Designing an antibody Fv against a Vibrionales DUF7674 domain-containing protein

Target, a DUF7674 domain-containing protein from Vibrionales: MFFEEKMKISPSEVLPAFVDIYPDYREHFIKEADYWIDEKGAISVHSLFSIFSSLVVERFLLGEYEKSEELFGFIDLAIKVGDKEVSNAACTCFVENLVNIASTKTDFELSHFWSLLGPLATEFADNYMAENF

Starting heavy and light chains, each numbered sequentially: VH: DVQLQESGPSLVKPSQTLSLTCSVTGDSSTRYIWSWIRKFPGNRLEYMGYVKSPGKQVYNPSLKSRISITRDTSKNQYYLDLNSVTTEDTATYYCANLEVGYWGQGTLVTVSA VL: DIVLTQSPATLSVTPGNSVSLSCRASQSVHTFLHWYQQKSHESPRLLIKYASTLESGIPSRFRGRGRGTRFRLSINSVETEDFGMYFCQQSFSSFKTFGGGTKLEIK

Co-folded model of the target and the binder:
Amino acid sequence: MFFEEKMKISPSEVLPAFVDIYPDYREHFIKEADYWIDEKGAISVHSLFSIFSSLVVERFLLGEYEKSEELFGFIDLAIKVGDKEVSNAACTCFVENLVNIASTKTDFELSHFWSLLGPLATEFADNYMAENF
Amino acid sequence: DVQLQESGPSLVKPSQTLSLTCSVTGDSSTRYIWSWIRKFPGNRLEYMGYVKSPGKQVYNPSLKSRISITRDTSKNQYYLDLNSVTTEDTATYYCANLEVGYWGQGTLVTVSA
Amino acid sequence: DIVLTQSPATLSVTPGNSVSLSCRASQSVHTFLHWYQQKSHESPRLLIKYASTLESGIPSRFRGRGRGTRFRLSINSVETEDFGMYFCQQSFSSFKTFGGGTKLEIK
């Protein structure tokens, strides 16, 4: 018996995971393809997470929280077992961006996201707040 | 800049309703949610609540049966009604936004026979 | 409710000395803990937001530290204008709460 040592989430797996959670985002990412994929098929994971974070904030401002557990479960998984690029983007382009965007909304309680975050995202968000807020 | 002014009676008799108005003026003031907070004579601060929109209030549970907070967005005014007051409701009443630290000057309301 | 317990209740200090005020939360508020100063006959004044961020216009002798359930406000070389009440306030819950306050007074 052996432990499965490295199950990495690669950049090509990120967009399918987003769309699996929120199928209605598929058309949005197709429309914005110039921002996250170049002519050679190279994927900008940072652009994927940045676009995704903006869409999620907009959904939450409308009071739409369905599948939040699945969403933040995936973010924690990406932080934990993503390759270096994916893990970094989940922190810096999703969690950080989520906090930054939500903090500009005066009718939204920033701390509400803490009730939704998984443990790894919470640790990152706490450190980010302590260093930047 | 945002300016806040609490107004209303300075003296209310026990069992009456305390009614206060918070008038908010200044640039971008309509983007904030304004809360009511009171300070008792012993320097204790108590968060009373706020209203975001009709049906979207947050009230201090100890006041829930007596408090009503409403707003008139066209006048940018926020109203506090506290029913059935007792001498224990004597306090300085403030309107404020705690996230950006904007506070009115406060108005002392004394509840006395 | 998240209860904030401040200590000491009163702190007597000679100007020029440094002090530290404590705030303890009954459950984690992460970094959503803020510090206010209130002088006699004035409205509360925000000093520190999010545990450690100095509000614009507040002198650098004020410093906040902490995370979770334990927080401190430090004042390095207290000045005569610093005497008054200090309150911690949490914004982690939608129902905000304040500490009971620490009175900073001249020794």
């Amino acid at each position: 018996m052996f432990f499965e040592e490295k199950m990495k989430i690669s950049p090509s797996e990120v967009l399918p995971a987003f769309v699996d959670i929120y199928p209605d985002y598929r058309e949005h990412f197709i429309k914005e393809a110039d921002y996250w994929i170049d002519e050679k098929g190279a994927i900008s994971v940072h652009s994927l997470f940045s676009i995704f974070s903006s869409l999620v904030v907009e959904r939450f401002l409308l009071g739409e929280y369905e599948k939040s557990e699945e969403l933040f479960g995936f973010i924690d998984l990406a932080i934990k077992v993503g390759d270096k690029e994916v893990s970094n983007a989940a922190c810096t382009c999703f969690v950080e961006n989520l906090v930054n965007i939500a903090s500009t909304k005066t009718d939204f309680e920033l701390s509400h996201f803490w009730s939704l975050l998984g443990p790894l995202a919470t640790e990152f968000a706490d450190n980010y707040m302590a260093e930047n807020f | 800049d945002v300016q806040l002014q609490e107004s209303g009676p300075s003296l209310v008799k026990p069992s009456q309703t305390l009614s206060l108005t918070c008038s908010v003026t200044g640039d971008s003031s309509t983007r904030y949610i304004w809360s009511w907070i009171r300070k008792f004579p012993g320097n204790r601060l108590e968060y009373m609540g706020y209203v975001k929109s009709p049906g979207k209030q947050v009230y201090n549970p100890s006041l829930k049966s007596r408090i009503s907070i409403t707003r008139d967005t066209s006048k940018n005014q926020y109203y506090l009604d506290l029913n059935s007051v007792t001498t224990e409701d004597t306090a300085t009443y403030y309107c404020a936004n705690l996230e950006v630290g904007y506070w009115g000057q406060g108005t002392l309301v004394t509840v006395s026979a | 409710d998240i209860v904030l317990t401040q200590s000491p209740a009163t702190l007597s200090v000679t100007p020029g000395n440094s002090v530290s005020l404590s705030c303890r939360a009954s459950q984690s508020v992460h970094t959503f803990l803020h510090w206010y100063q209130q002088k006699s006959h004035e409205s509360p004044r925000l000093l520190i937001k999010y545990a450690s961020t100095l509000e614009s216009g507040i002198p650098s002798r004020f410093r906040g530290r902490g995370r979770g359930t334990r927080f401190r406000l430090s004042i390095n070389s207290v000045e005569t204008e610093d005497f008054g009440m200090y309150f911690c306030q949490q914004s982690f819950s939608s129902f905000k709460t304040f500490g009971g306050g620490t009175k900073l007074e001249i020794k």

Every structure here is a model, and every verdict on binding is computed from it rather than measured.

1. Problem: How do light Y50D in CDR-L2 and light S94V in CDR-L3 fare together? Solution: They rank far lower than the starting design, which is retained. Light Tyr50 lies against target Met129 and Phe133, while light Ser94 only grazes target Glu109. The variant cannot be placed reliably, so its contacts are unknown. A charged aspartate seems a poor substitute for a ring beside two nonpolar residues, but the replacements are not tested separately.

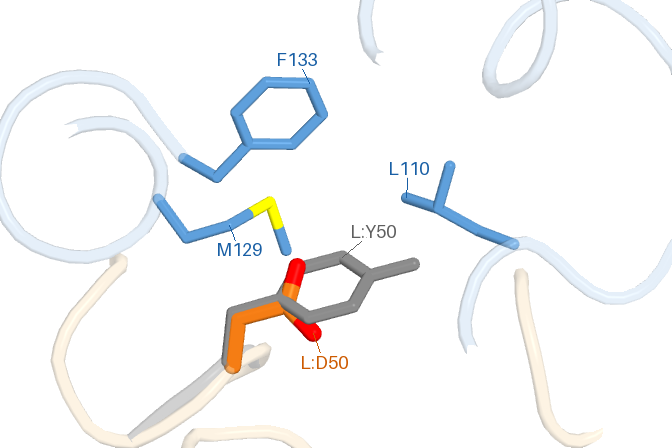
Light Y50D near target Leu110, Met129 and Phe133, with the variant laid onto the earlier pose; in close-ups the old side chain is gray, the new one orange and target residues blue. The close-ups each come from a single predicted structure, whose polar contacts are dashed; the description keeps to bonds found in a majority of the models.

2. Problem: What happens with light S52D in CDR-L2 and light F92V in CDR-L3? Solution: The pair is predicted to be very damaging and is dropped. Light Ser52 brushes target Ala130 and Phe133. Light Phe92 rests against target Trp114 and hydrogen-bonds through its backbone to target Ser111. No trustworthy pose emerges for the variant. Valine may be too short to cover the tryptophan, though the added negative charge could also contribute.

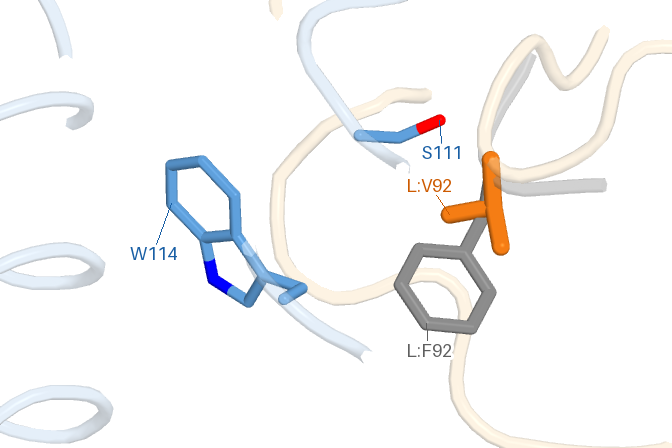
Light F92V with target Ser111 and Trp114, the variant overlaid on the earlier pose.

3. Problem: What does light S52K do on its own? Solution: It ranks higher and becomes the best design so far. Where serine scarcely reaches the target, lysine lies along target Ala130 and hydrogen-bonds to its backbone. A long side chain tipped with a hydrogen-bond donor plausibly suits this helical site near the target's C-terminus.

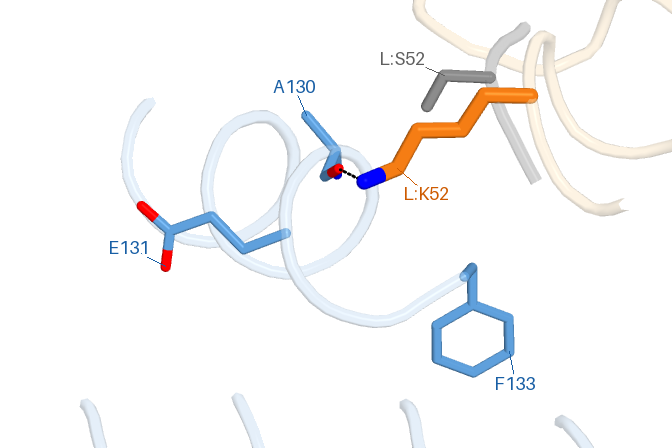
Light S52K beside target Ala130, Glu131 and Phe133.

4. Problem: How does heavy E99N in CDR-H3 compare with the best design so far? Solution: Computed binding is essentially unchanged, and the replacement is not adopted. Heavy Glu99 has no lasting target contact, and asparagine only skims target Glu109. Removing a negative charge near an acidic loop might be expected to help, but here it makes little difference.

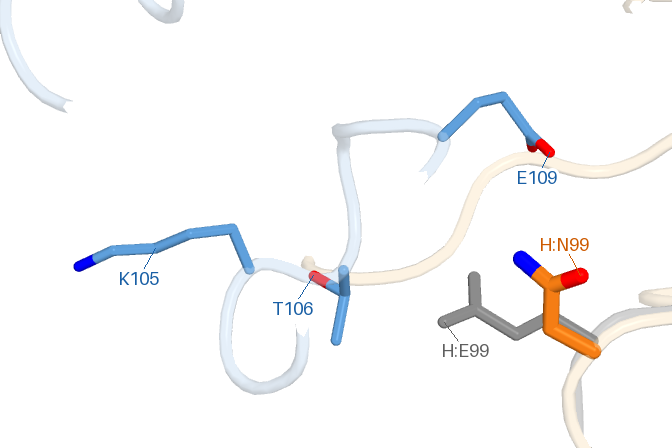
Heavy E99N near target Lys105, Thr106 and Glu109.

5. Problem: What if heavy E99N is combined with light F32L in CDR-L1? Solution: The combination ranks far worse and is discarded. Light Phe32 nestles among target Leu110, Ser111, Trp114 and Met129, whereas the variant has no dependable placement. Since E99N alone is tolerated, F32L is the likely cause. Leucine is hydrophobic too, so the size and flat shape of the ring appear to matter.

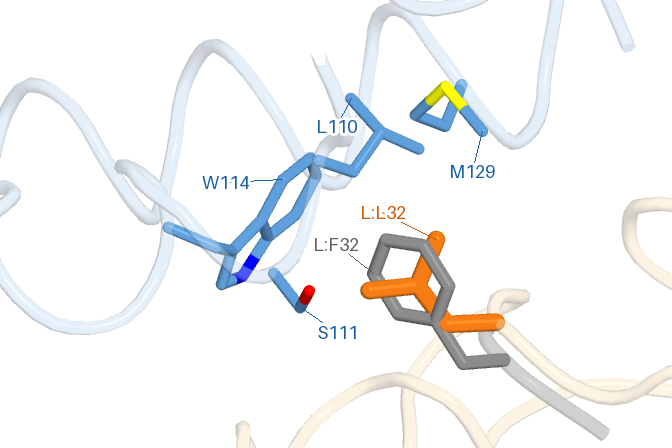
Light F32L among target Leu110, Ser111, Trp114 and Met129.

6. Problem: How does light F32L fare alongside heavy Y32N in CDR-H1? Solution: This pair comes out far behind in the prediction and is not kept. It removes both the light Phe32 ring and the heavy Tyr32 ring that leans on target Thr106, and the model cannot settle on a pose. The result agrees with step 5 on leucine, but reveals little about Y32N itself.

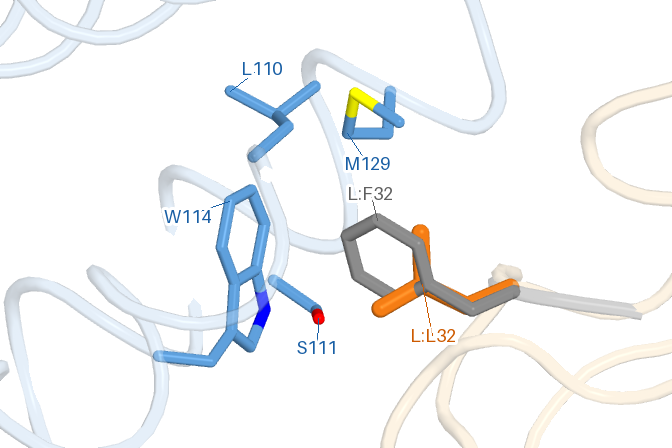
Light F32L with target Leu110, Ser111, Trp114 and Met129, the variant superimposed on the earlier pose.

7. Problem: What follows from light H30T in CDR-L1 plus light K52I? Solution: Computed binding goes down sharply, so the best design so far stands. Light His30 touches target Trp114 and Asp126 and hydrogen-bonds to the latter, while light Lys52 bonds to the backbone of target Ala130. The variant's position is uncertain. Threonine has less reach than histidine, and isoleucine's side chain cannot form hydrogen bonds, so either could be responsible.

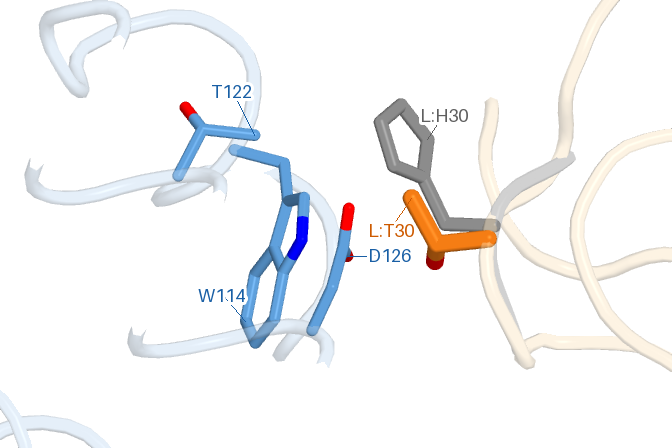
Light H30T near target Trp114, Thr122 and Asp126, the variant laid onto the earlier pose.

8. Problem: What is the effect of heavy Y50E in CDR-H2 with light S91D in CDR-L3? Solution: They rank much lower, and neither is carried forward. Heavy Tyr50 hydrogen-bonds to target Glu109, and the backbone of light Ser91 bonds to target Ser111. No credible pose is found for the variant. Adding two carboxylates near an acidic stretch of the target may cause repulsion, particularly where glutamate replaces a partner of Glu109.

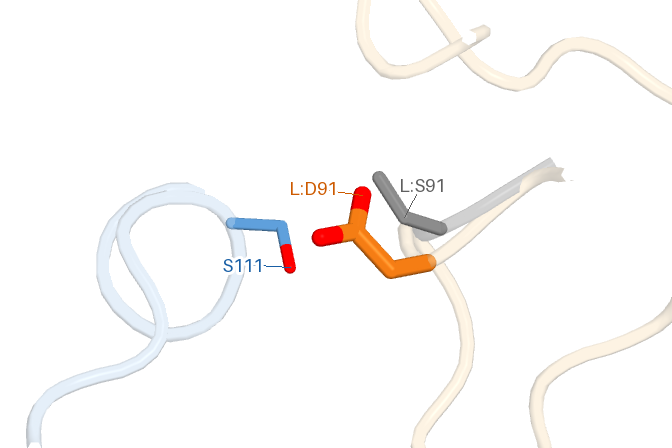
Light S91D next to target Ser111.

9. Problem: How do heavy N97W and heavy E99N, both in CDR-H3, perform? Solution: They are predicted to be advantageous, and both join light S52K in the best design so far. Heavy position 97 has no persistent target contact before or after, and heavy Asn99 just brushes target Phe108. Elsewhere, heavy Tyr50 gains packing with target Glu109, light Tyr50 with target Leu110, and light framework Arg67 with target Ala130. Given step 4, tryptophan seems to matter, alone or with asparagine, perhaps by adjusting how the binder sits.

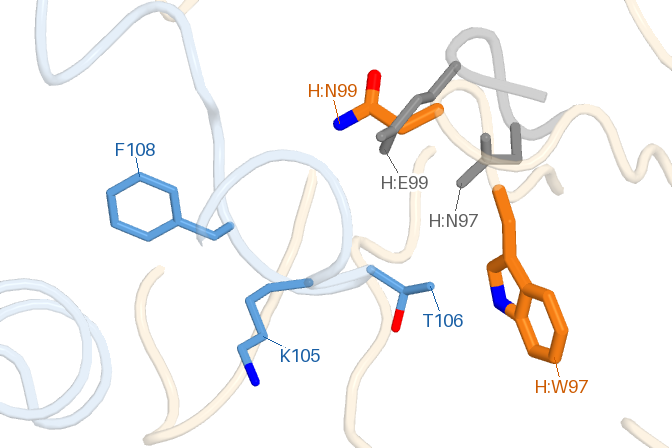
Heavy N97W and E99N with target Lys105, Thr106 and Phe108.

10. Problem: What comes of light F32Y together with light S93G in CDR-L3? Solution: The variant ranks far worse and is set aside. Light Phe32 occupies the largely nonpolar patch around target Trp114, and light Ser93 has only a glancing contact with target Glu109. The new complex cannot be modelled with confidence. Tyrosine's hydroxyl may crowd the patch, or glycine may loosen the loop; this step cannot distinguish the two.

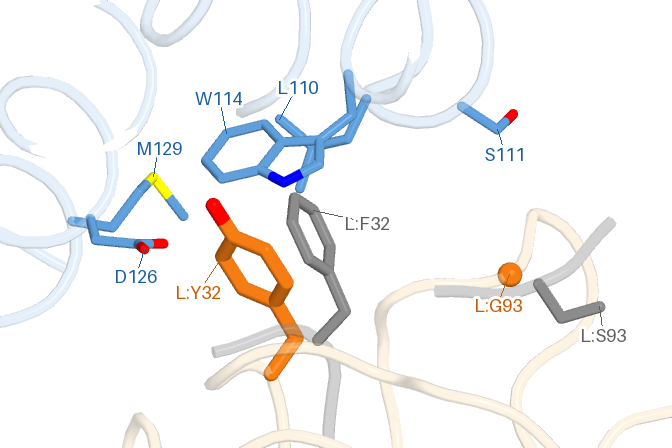
Light F32Y and S93G with target Leu110, Ser111, Trp114, Asp126 and Met129.

11. Problem: How do the neighbouring replacements light F92Q and light S93K compare? Solution: Computed binding goes down steeply, and both are rejected. Light Phe92 contacts target Trp114 and Ser111, with light Ser93 at the fringe of target Glu109; the variant yields no reliable arrangement. As in step 2, the ring beside Trp114 is removed. That suggests an aromatic residue is preferred, although each test includes a second replacement.

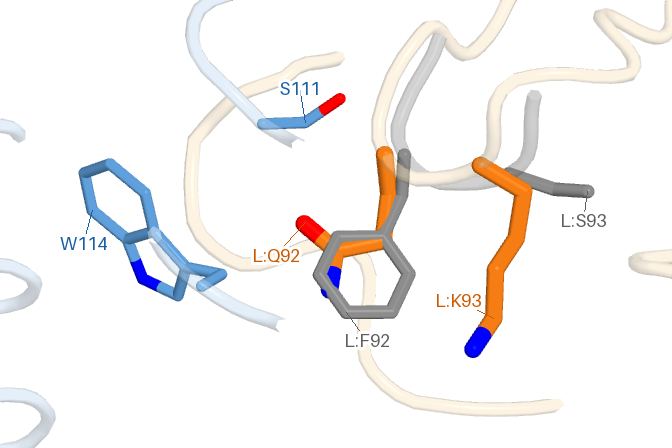
Light F92Q and S93K near target Ser111 and Trp114, the variant overlaid on the earlier pose.

12. Problem: What results from heavy Y32I and light S91A? Solution: The pair ranks lower, leaving the step 9 design in place. Heavy Tyr32 rests on target Thr106, but isoleucine only grazes Thr106 and Asp107, and heavy Arg31 loses its backbone hydrogen bond to Thr106. Light Ala91 keeps the backbone bond to target Ser111, and light Lys52 gains packing with target Ala130. The lost contacts point toward Y32I, without isolating it.

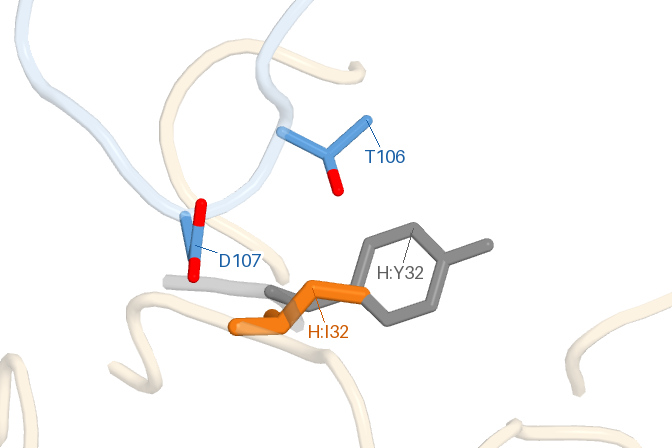
Heavy Y32I beside target Thr106 and Asp107.

13. Problem: How do light T31S in CDR-L1 and light T53R in CDR-L2 fare? Solution: They come out ahead in the prediction, and both enter the best design so far. Light Ser31 keeps threonine's contact with target Met129. Light Arg53 gives up threonine's hydrogen bond to the backbone of target Phe133 and hardly meets that residue, while light Lys52 loses its packing there. These contacts do not explain the gain. Added positive charge may suit the acidic target, but neither replacement can be credited alone.

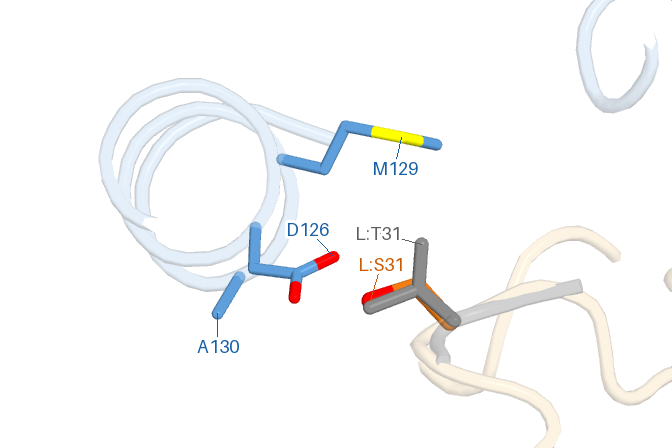
Light T31S near target Asp126, Met129 and Ala130.

14. Problem: What happens when heavy Y32S accompanies light R53V? Solution: The design ranks worse and is not retained. Light Val53 sits more firmly against target Phe133 than arginine does, but heavy Ser32 gives up tyrosine's contact with target Thr106 and merely skims Asp107. Heavy Arg31 loses its backbone bonds to both residues, and heavy Ile33 leaves Asp107. New contacts, from heavy Arg31 to the backbone of target Leu61 and heavy Val100 to target Thr106, apparently do not compensate. As in step 12, losing the tyrosine may unsettle CDR-H1, though losing arginine's charge could also count.

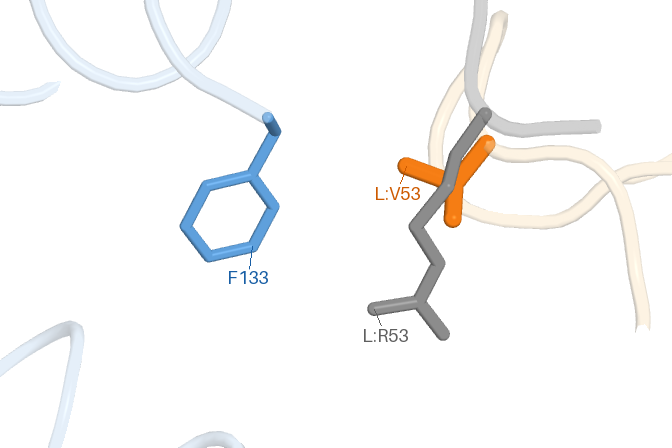
Light R53V next to target Phe133.

15. Problem: What does heavy R31M in CDR-H1 do by itself? Solution: It is predicted to be very damaging, so arginine stays. The backbone of heavy Arg31 hydrogen-bonds to target Thr106 and the backbone of Asp107, whereas methionine makes no sustained contact. Heavy Tyr32 gains contacts with target Asp107 and Phe108, but heavy Ile33 loses Asp107 and heavy Tyr50 loses target Glu109. Methionine has the same backbone groups, so the side chain presumably matters indirectly, perhaps through its attraction to this acidic loop.

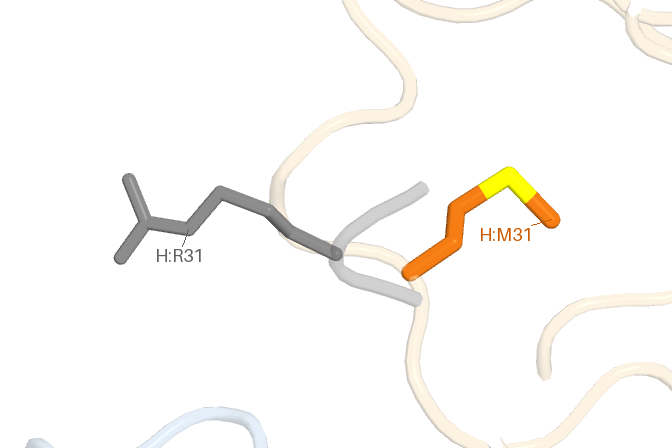
Heavy R31M, with the old binder laid onto the new pose and no target residue close enough to draw.

16. Problem: What is the effect of heavy I33N in CDR-H1? Solution: It is predicted to be tolerated, ranking about level, and is not adopted. Asparagine loses isoleucine's contact with target Asp107. Heavy Arg31 trades its backbone bonds for a salt bridge to Asp107, heavy Tyr32 meets that residue, and heavy Asn99 bonds to the backbone of target Thr106. Heavy Tyr50 loses its hydrogen bond to target Glu109. The gains and losses seem to balance.

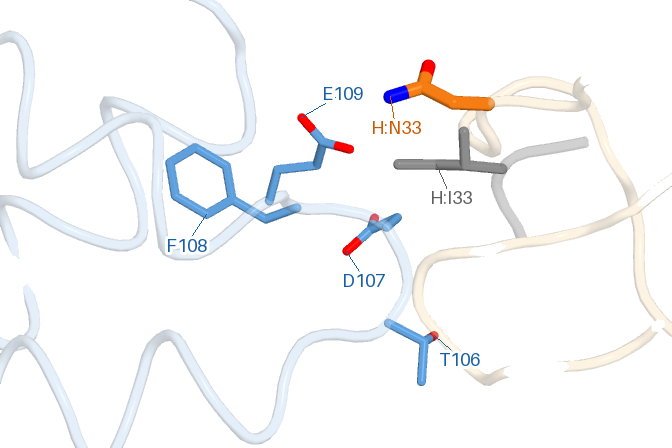
Heavy I33N with target Thr106, Asp107, Phe108 and Glu109.

The best design overall comes from step 13 and carries heavy N97W and E99N with light T31S, S52K and T53R. It ranks far higher than the start, with moderate confidence in its predicted interface.

Final sequences: VH: DVQLQESGPSLVKPSQTLSLTCSVTGDSSTRYIWSWIRKFPGNRLEYMGYVKSPGKQVYNPSLKSRISITRDTSKNQYYLDLNSVTTEDTATYYCAWLNVGYWGQGTLVTVSA VL: DIVLTQSPATLSVTPGNSVSLSCRASQSVHSFLHWYQQKSHESPRLLIKYAKRLESGIPSRFRGRGRGTRFRLSINSVETEDFGMYFCQQSFSSFKTFGGGTKLEIK

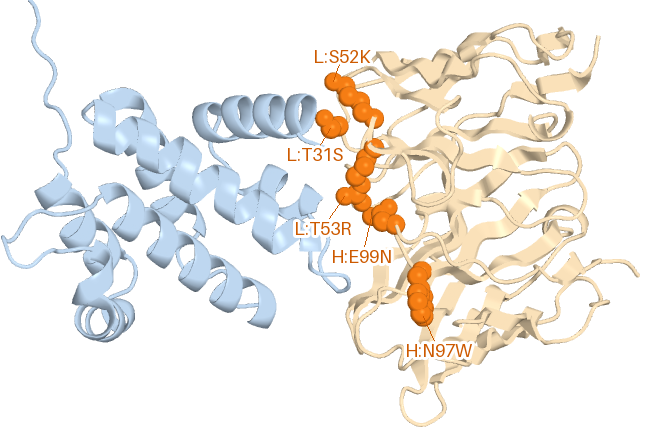
The whole final complex, with the target pale blue, the binder pale orange and side chains that differ from the start as orange spheres.

Against the target's nonpolar patch of Leu110, Trp114, Met129 and Phe133, the predictions favor light-chain rings: Phe32 most clearly, with Phe92 and Tyr50 supported only by paired replacements. Around that patch, they favor polar partners: light His30 for target Asp126, light Arg67 for Asp126 and Asn127, and a long donor such as light Lys52 for the Ala130 backbone. The backbones of light 91 and 92 hold target Ser111.

At the target loop from Thr106 to Glu109, the predictions favor heavy Arg31 and probably heavy Tyr32. Target Glu109 takes a hydrogen bond from heavy Tyr50 and salt bridges from heavy Lys52 and light Lys96, though the lysines are untested. Heavy 33 and 99 accept asparagine. Heavy Trp97 with Asn99, and light Ser31 with Arg53, are favored as pairs. On these predictions, avoid shrinking the contacting rings, replacing heavy Arg31 with a nonpolar residue or, more tentatively, adding acidic side chains to the interface.